# Nanobody mutations against the strand-and-helix face of YbeY

A glutamate on a β-strand of the endoribonuclease YbeY, from a Berkelbacteria bacterium, lay amid hydrophobic side chains at the site this nanobody was modelled against. All structures and binding outcomes described here came from a model, and none was measured.

Target: MSHVIELVEDVRSPVSHDVLAKHLRQILDANFHQFATVEVLMTTDAKIQELNRIHRAKDTVTDVLSFPTAIDSEQGLVVPELTKTVYLGTIVISIPQAKRQIGHFGQDLSAEVLGLAEHGLRHLLGHDHDEDGQWKE

Starting nanobody: EVQLQASGGGLVQPGGSLRLSCAASGIPVEYMIFSWYRQAPGKQREVVATIGAFGVKFYQDSVEGRFTISRDMAKNTVYLQMNSLKPEDTAVYFCNARNFLSATEEYWGQGTQVTVSS

Here is the predicted structure of the unmutated complex.
Amino acid sequence: MSHVIELVEDVRSPVSHDVLAKHLRQILDANFHQFATVEVLMTTDAKIQELNRIHRAKDTVTDVLSFPTAIDSEQGLVVPELTKTVYLGTIVISIPQAKRQIGHFGQDLSAEVLGLAEHGLRHLLGHDHDEDGQWKE
Amino acid sequence: EVQLQASGGGLVQPGGSLRLSCAASGIPVEYMIFSWYRQAPGKQREVVATIGAFGVKFYQDSVEGRFTISRDMAKNTVYLQMNSLKPEDTAVYFCNARNFLSATEEYWGQGTQVTVSS
């Protein structure tokens, strides 16, 4: 049994499903005790802006949004003990925004998108900035 | 108010089929993550199948290939098609909805009994 990474393409992904899945599985293997399922949506500025408006009351384009299903606001990451596979949530990436910001997470579009996906996954795992706002490598 | 109405359970012989329905009211199904859970006597409740907000489907290993989760947006209804049923599938089945946009918004339907017995 392995981690399941599902790719949904409103916009053609600059990384193949195999590359994306391999990258995210490595992170999950290092950080998660159960088998995880993660949905990744590659989408447009308009769609991510809509989701940002609805979810965060911000009517603006952003690069990545994470929609966790396993995080309780009071308890953090909450995973049923007996469940073999856990649906962690959905990562949403704007490909046009990723193109405009190449260099933030990677040196080309593929590397930028992989970096955004990793960032989104850490949020699904409950790895926000710590209480001091410090990002850990 | 949000209500989930689960139905379609019953008694069936091994190898048979059933289709469970979960009719949702008070919320559109578009922005919801739906799951079917089951609870057998003396056991803890476990997730069986999930359909994500964007249509991605996830299954427990023991039911993959036999069960299919689906969603009908026009009817605001989620289904679980259960084929090749086994006695170990005997349980009360519950539908669950979580708001895709808010991790704390969760709803449960009433259970429907599925019994697989000769």
């Amino acid at each position: 049994m392995s981690h399941v990474i599902e790719l949904v393409e409103d916009v053609r992904s600059p990384v193949s499903h195999d590359v994306l899945a391999k990258h995210l599985r490595q992170i999950l293997d290092a950080n998660f005790h159960q088998f995880a399922t993660v949905e990744v949506l590659m989408t447009t500025d308009a769609k991510i802006q809509e989701l940002n408006r609805i979810h965060r009351a911000k009517d603006t384009v952003t690069d990545v949004l994470s929609f966790p299903t396993a995080i309780d606001s009071e308890q953090g990451l909450v995973v049923p003990e007996l469940t073999k596979t856990v649906y962690l949530g959905t990562i949403v990436i704007s490909i046009p925004q990723a193109k405009r910001q190449i260099g933030h997470f990677g040196q080309d579009l593929s590397a930028e998108v992989l970096g955004l996906a990793e960032h989104g996954l850490r949020h699904l795992l409950g790895h926000d900035h710590d209480e001091d706002g410090q990002w850990k490598e | 108010e949000v209500q989930l109405q689960a139905s379609g359970g019953g008694l069936v012989q091994p190898g048979g089929s059933l289709r469970l329905s979960c009719a949702a009211s008070g919320i559109p199904v578009e922005y919801m993550i739906f799951s079917w859970y089951r609870q057998a006597p003396g056991k803890q409740r476990e997730v069986v199948a999930t359909i994500g907000a964007f249509g991605v489907k996830f299954y427990q290993d023991s039911v993959e290939g036999r069960f299919t989760i689906s969603r009908d947006m026009a009817k605001n209804t989620v289904y679980l098609q259960m084929n090749s049923l086994k006695p170990e599938d005997t349980a009360v089945y519950f539908c669950n909805a979580r708001n895709f946009l808010s991790a704390t918004e969760e709803y449960w339907g009433q259970g429907t009994q599925v019994t697989v017995s000769s």

Numbering runs sequentially along each chain, with no antibody scheme. That glutamate, target Glu39, made a backbone hydrogen bond with binder Val56 in CDR2, while binder Phe54 rested against it, Leu41 and Thr90. CDR3 reached target Phe67 and the helix residues Ile54 and His55, and CDR1's Tyr31 hydrogen-bonded to target Glu50. Each trial mutated the best design so far, called the parent.

## Trial 1: G55A + R98E + L101W + T104L

G55A + R98E + L101W + T104L on the binder: predicted binding far below the parent's. In CDR3, Arg98 had hydrogen-bonded to the backbone of target Thr69, and Leu101 had fitted against target Ile54, His55 and Phe67. Charge reversal or tryptophan's bulk could have disrupted these, but no reliable pose emerged to check. Binder Gly55 and Thr104 had made little or no contact.

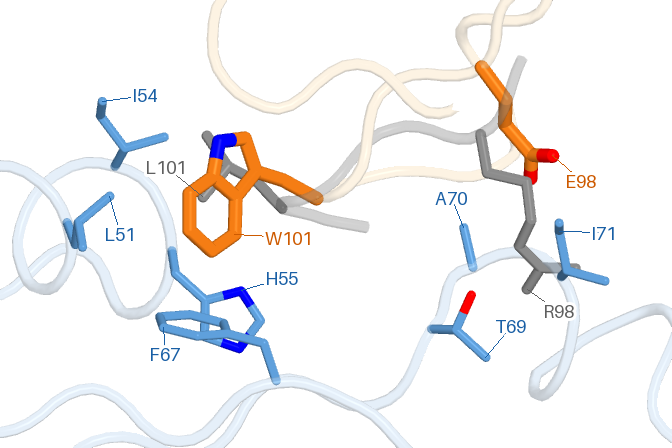
L101W + R98E near target Ile54, His55, Phe67 and Thr69, with old side chains gray, new ones orange and target residues blue. Dashes in these pictures mark polar contacts in a single prediction; some don't hold up in repeat predictions, and the text doesn't count them.

## Trial 2: F54I + L101M

My read on F54I + L101M was a large predicted loss in affinity. Both mutations kept hydrophobic character but reshaped a contact: binder Phe54 against target Leu41 and Thr90, and binder Leu101 against the helix. The model could not place the variant with confidence, leaving the cause open.

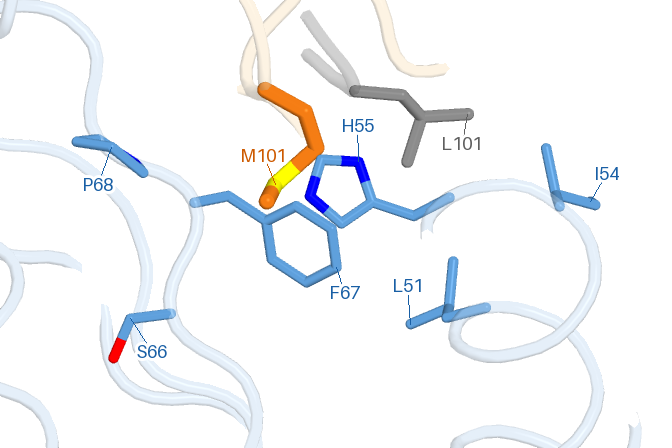
L101M, laid onto the parent's pose, near target Ile54, His55 and Phe67.

## Trial 3: A53L + G55R

After A53L + G55R, predicted affinity was higher, and this became the parent. Both small CDR2 residues had only grazed target Glu39. Leu53 now reached target Phe67, while Arg55 lay along target Val8 and made a backbone hydrogen bond with Glu39. The longer side chains plausibly covered unused hydrophobic surface. The pose shifted, with binder Tyr31 taking over from Leu101 at target Ile54 and His55.

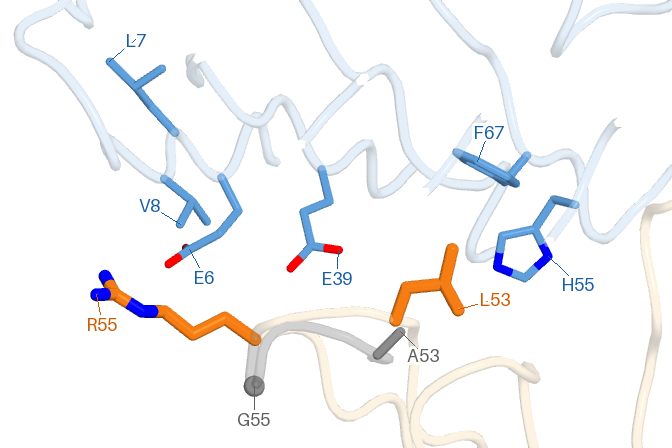
G55R + A53L near target Glu6, Val8, Glu39 and Phe67.

## Trial 4: Y31L + G52W + F54I + F58V

The modelled complex suggested that Y31L + G52W + F54I + F58V loosened binding. Binder Leu31 still met the helix but, lacking a hydroxyl, lost the bond to target Glu50. In CDR2, Trp52 reached target Pro80 and Tyr87, Ile54 traded target Leu41 and Val92 for Val8, and Val58 left the Thr85–Tyr87 strand for target Leu82. The pose moved, and the new contacts apparently did not repay the losses.

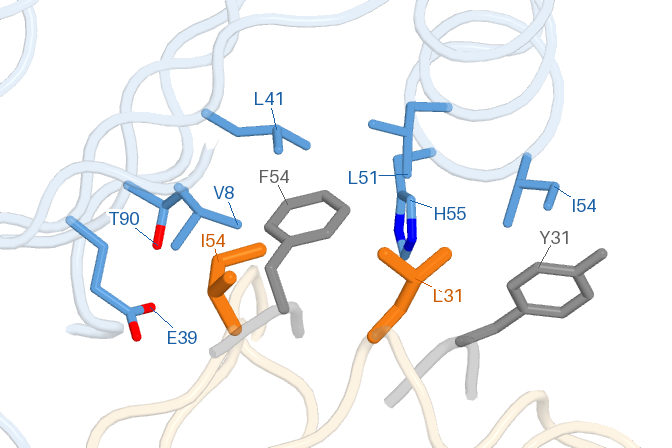
F54I + Y31L near target Val8, Glu39, Leu51 and His55.

## Trial 5: F54R + V56W + F58L + F100I

F54R + V56W + F58L + F100I against the target: a probable large impairment of predicted binding, with no dependable pose. Binder position 54 brought a charge toward target Leu41, and tryptophan may have crowded position 56 beside target Glu39 and Tyr87. The other mutations removed rings that had met the target's Thr85–Tyr87 strand and Phe67. No single cause could be isolated.

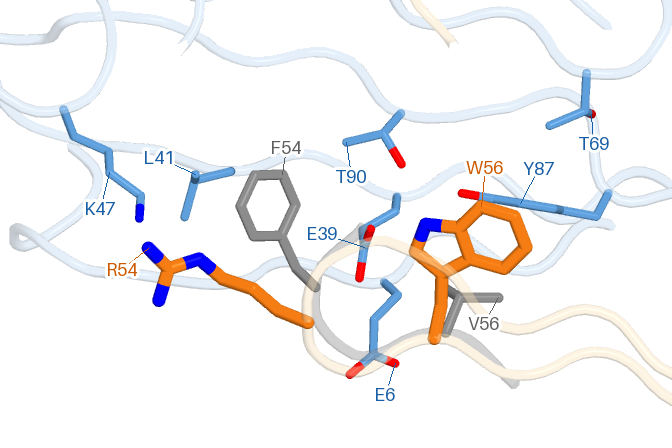
V56W + F54R, laid onto the parent's pose, near target Glu6, Glu39, Leu41 and Tyr87.

## Trial 6: Y31G + G52A + F54E + A103D

Carrying Y31G + G52A + F54E + A103D, the binder was predicted to interact far more weakly than the parent. Its placement was unresolved. Glycine removed the side chain facing the target helix, and binder Glu54 would have brought a like charge toward target Glu39. Binder positions 52 and 103 had been marginal contacts.

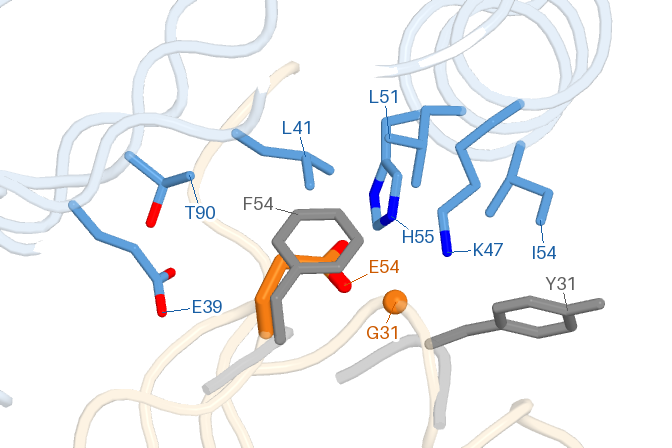
F54E + Y31G near target Glu39, Leu41, Ile54 and His55.

## Trial 7: F54L + V56A

F54L + V56A on the binder: predicted binding up, and both were carried forward. Leu54 kept target Glu39, Leu41 and Thr90, exchanged Val92 for Val8, and added a backbone hydrogen bond with Glu39. Ala56 gave up target Glu6 and Thr37 but kept its own backbone bond. Smaller side chains may have let CDR2 settle against the strand. Binder Tyr31 also reached target Leu51.

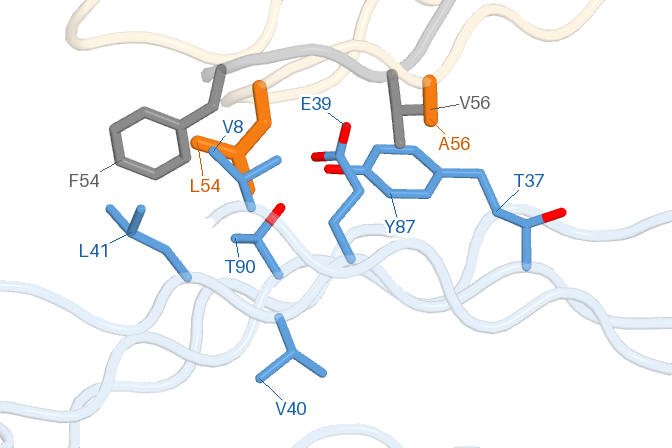
F54L + V56A near target Val8, Glu39, Leu41 and Tyr87.

## Trial 8: L53Q + F58V

I read L53Q + F58V as a probable loss in predicted affinity. Polar Gln53 on the binder lost leucine's contacts with target Phe67 and Thr90 and its backbone bond to Tyr87. The shorter Val58 no longer reached target Val86. Reduced hydrophobic coverage likely outweighed a new bond from binder Arg55 to the backbone of target Leu7.

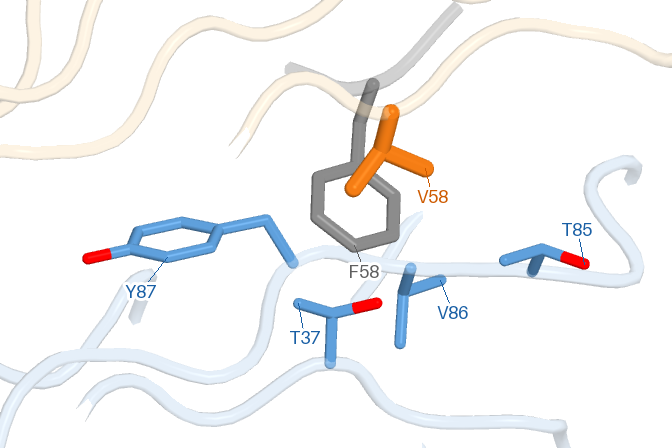
F58V near target Thr37, Thr85, Val86 and Tyr87.

## Trial 9: I33D + A56G

After I33D + A56G, predicted affinity was much lower, and no credible complex formed. CDR1's Ile33 had nestled among target Phe67, Thr69 and Tyr87, where burying a carboxylate should be costly. Glycine at binder position 56 also removed the methyl group beside target Tyr87 and may have loosened the loop.

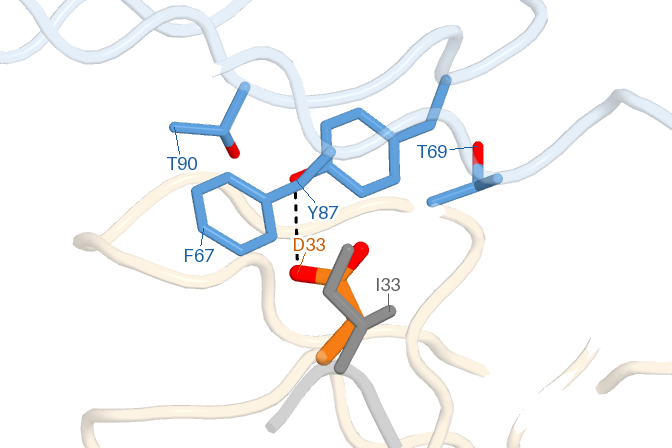
I33D near target Phe67, Thr69 and Tyr87.

## Trial 10: F58L + F100P + L101V + A103R

The model suggested that F58L + F100P + L101V + A103R tightened binding, making this the parent. Binder Leu58 retained the target's Thr85–Tyr87 strand. Pro100 and Val101 both sat against target His55 and Phe67, though position 101 lost its backbone bond, and Arg103 had no stable partner. The pose shifted, and binder Glu64 formed a salt bridge with target Lys84. Proline may have stiffened CDR3, but the contacts did not clearly explain the gain.

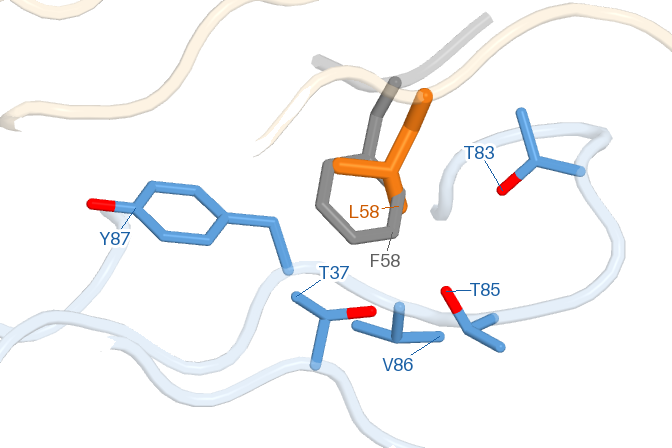
F58L near target Thr85, Val86 and Tyr87.

## Trial 11: S102N + T104K

S102N + T104K against the target: a probable wash in predicted binding, so the parent stayed. Neither CDR3 position held a lasting contact before or after, consistent with these polar side chains facing solvent.

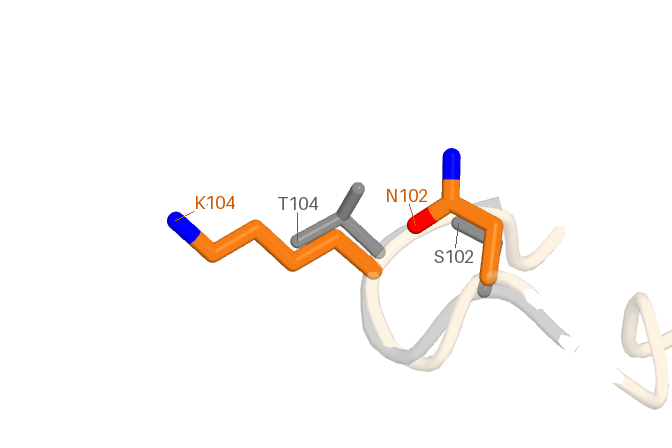
T104K + S102N, with no target residue close enough to be drawn.

## Trial 12: G52P + L58G

With G52P + L58G, the predicted interaction was weaker than the parent's. Binder Gly58 lost the target's Thr85–Tyr87 strand, merely brushing Leu82 and Thr83. Pro52 leaned on target Tyr87, but binder Ile33 lost its contact with that tyrosine and Leu53 its backbone bond. Either a stripped side chain or a constrained loop could have been responsible.

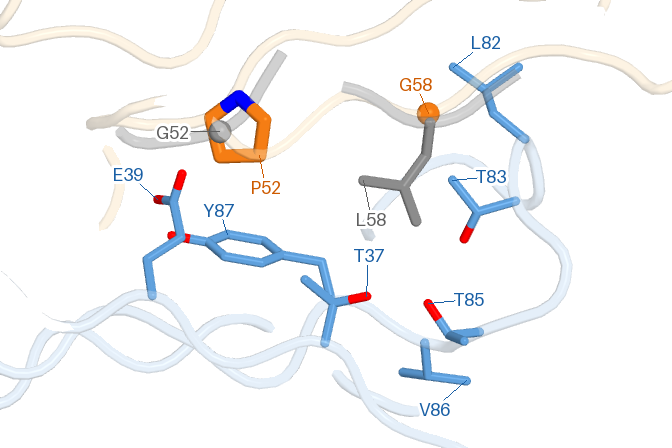
L58G + G52P near target Glu39, Thr85, Val86 and Tyr87.

## Trial 13: K57T + R98Q

K57T + R98Q on the binder: predicted binding essentially flat, and neither was kept. Position 57 stayed clear of the target, and position 98 only skimmed target Ala70 with either side chain. Neither positive charge appeared important in this parent.

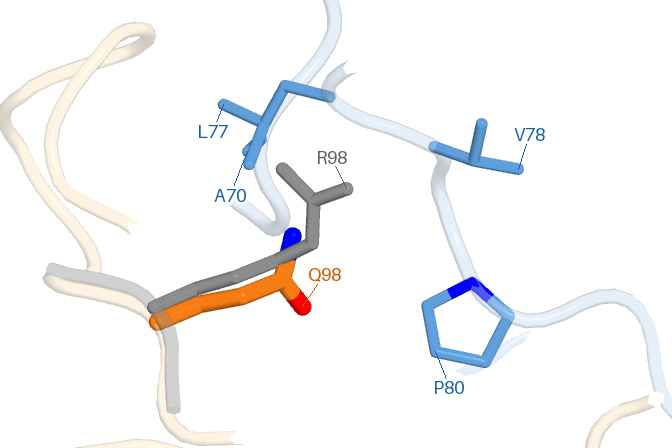
R98Q near target Ala70, Leu77, Val78 and Pro80.

## Trial 14: G52I + L54R + V101Y + R103H

My reading of G52I + L54R + V101Y + R103H was a steep drop in predicted affinity, with the pose left uncertain. Arginine replaced the binder leucine lying between target Val8 and Leu41. Isoleucine added bulk near target Tyr87, as did tyrosine near His55 and Phe67, and either may have crowded the interface. Binder Arg103 had had no steady partner to lose.

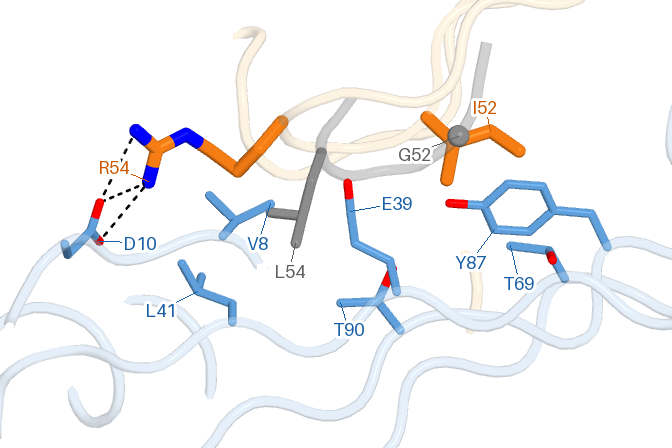
L54R + G52I near target Val8, Glu39, Leu41 and Tyr87.

## Trial 15: G52N + Y59H

After G52N + Y59H, predicted affinity was far lower. Binder Asn52 gained contact with target Glu39 and a hydrogen bond to Tyr87, while His59 remained as peripheral as the tyrosine it replaced. However, the pose shifted: binder Leu53 lost its backbone bond to Tyr87, and Leu58 left target Thr85 and Val86. The added side chain at 52 may have displaced its neighbours.

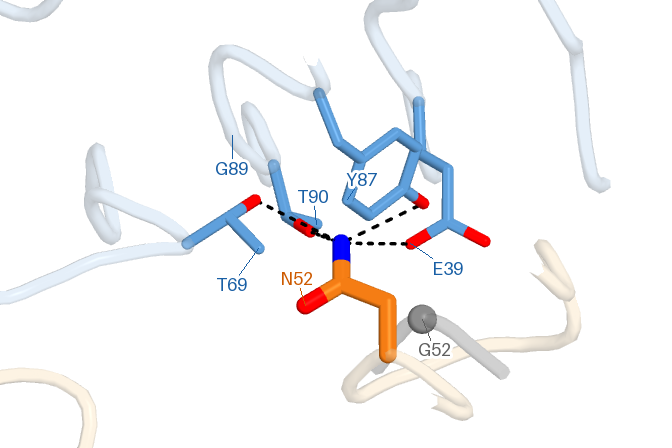
G52N near target Glu39, Thr69, Tyr87 and Thr90.

## Trial 16: G52V + L54M + Y59R + P100W

The model indicated that G52V + L54M + Y59R + P100W greatly loosened binding, and it offered no trustworthy pose. The mutations filled binder position 52, reshaped the contact with target Val8 and Leu41, charged the peripheral position 59, and put a large ring where proline had met target His55 and Phe67. Crowding was plausible but unconfirmed.

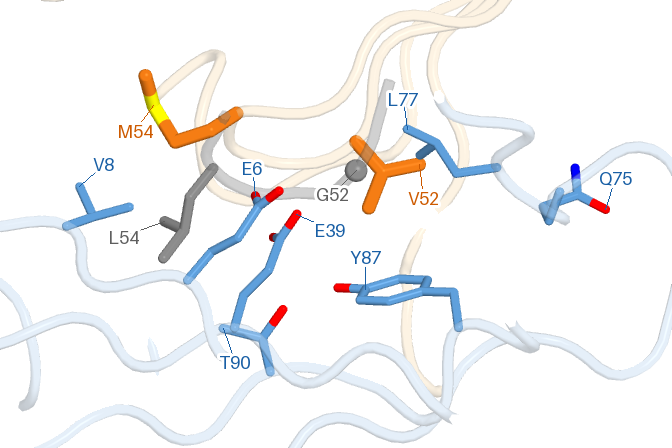
L54M + G52V near target Val8, Glu39, Tyr87 and Thr90.

## Trial 17: P28D + E106Q

P28D + E106Q against the target: a probable improvement in predicted binding, and both were kept. Position 28 in CDR1 stayed out of contact, and CDR3's Gln106 came only just within reach of target Ile71. Elsewhere, binder Glu30 gained a salt bridge with target Lys47, though close to the like-charged Glu50, and binder Val101 reached target Arg56. The benefit seemed indirect.

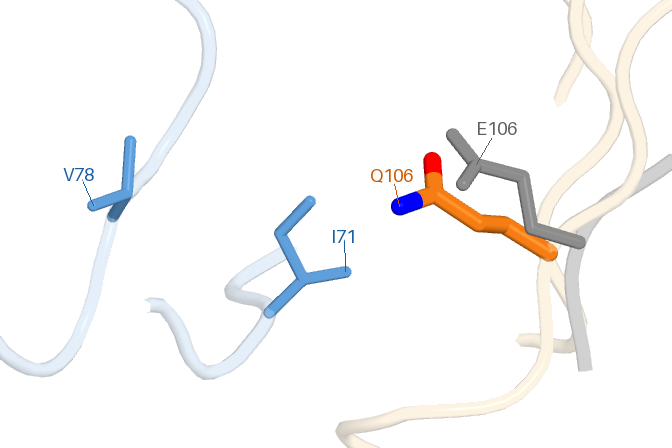
E106Q near target Ile71 and Val78.

## The final design

The best design came from trial 17 and carried P28D + A53L + F54L + G55R + V56A + F58L + F100P + L101V + A103R + E106Q. Its predicted binding was far better than the starting nanobody's, with moderate confidence in the interface.

Final nanobody: EVQLQASGGGLVQPGGSLRLSCAASGIDVEYMIFSWYRQAPGKQREVVATIGLLRAKLYQDSVEGRFTISRDMAKNTVYLQMNSLKPEDTAVYFCNARNPVSRTEQYWGQGTQVTVSS

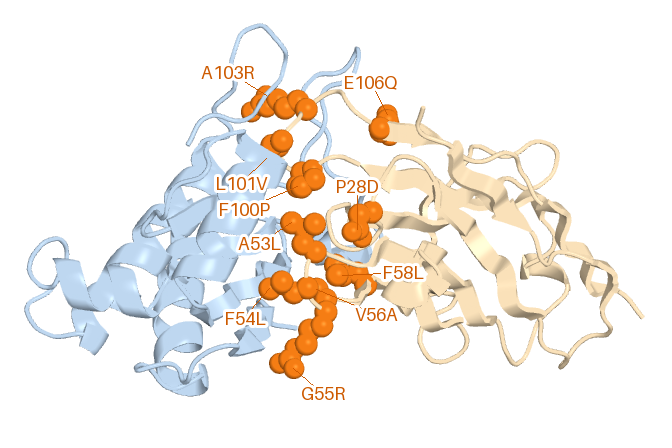
The whole final complex, target pale blue and binder pale orange, with side chains that differ from the start as orange spheres.

## What this target wants

Mutations always came in groups, so preferences at single positions are inferences. The predictions favored a CDR2 whose backbone, at binder positions 53 to 56, hydrogen-bonded with target Glu39. They favored leucine at 53 for target Phe67, leucine at 54 for Val8 and Leu41, a small alanine at 56, and leucine at 58 along Thr85–Tyr87. Binder Arg55 covered target Val8 and, in the final model, formed a salt bridge with Glu6.

Around that core, they favored binder Tyr31 against the helix and Glu50, hydrophobic Ile33 beside target Tyr87, and compact Pro100 and Val101 against target His55 and Phe67. At the rim, binder Glu30 paired with target Lys47, and Arg103 eventually with target Asp72.

The predictions disfavored every variant that replaced binder Gly52, put a charge at 33 or 54, placed a polar residue at 53, shortened 58 to valine or glycine, removed Tyr31, or enlarged 101 to an aromatic ring.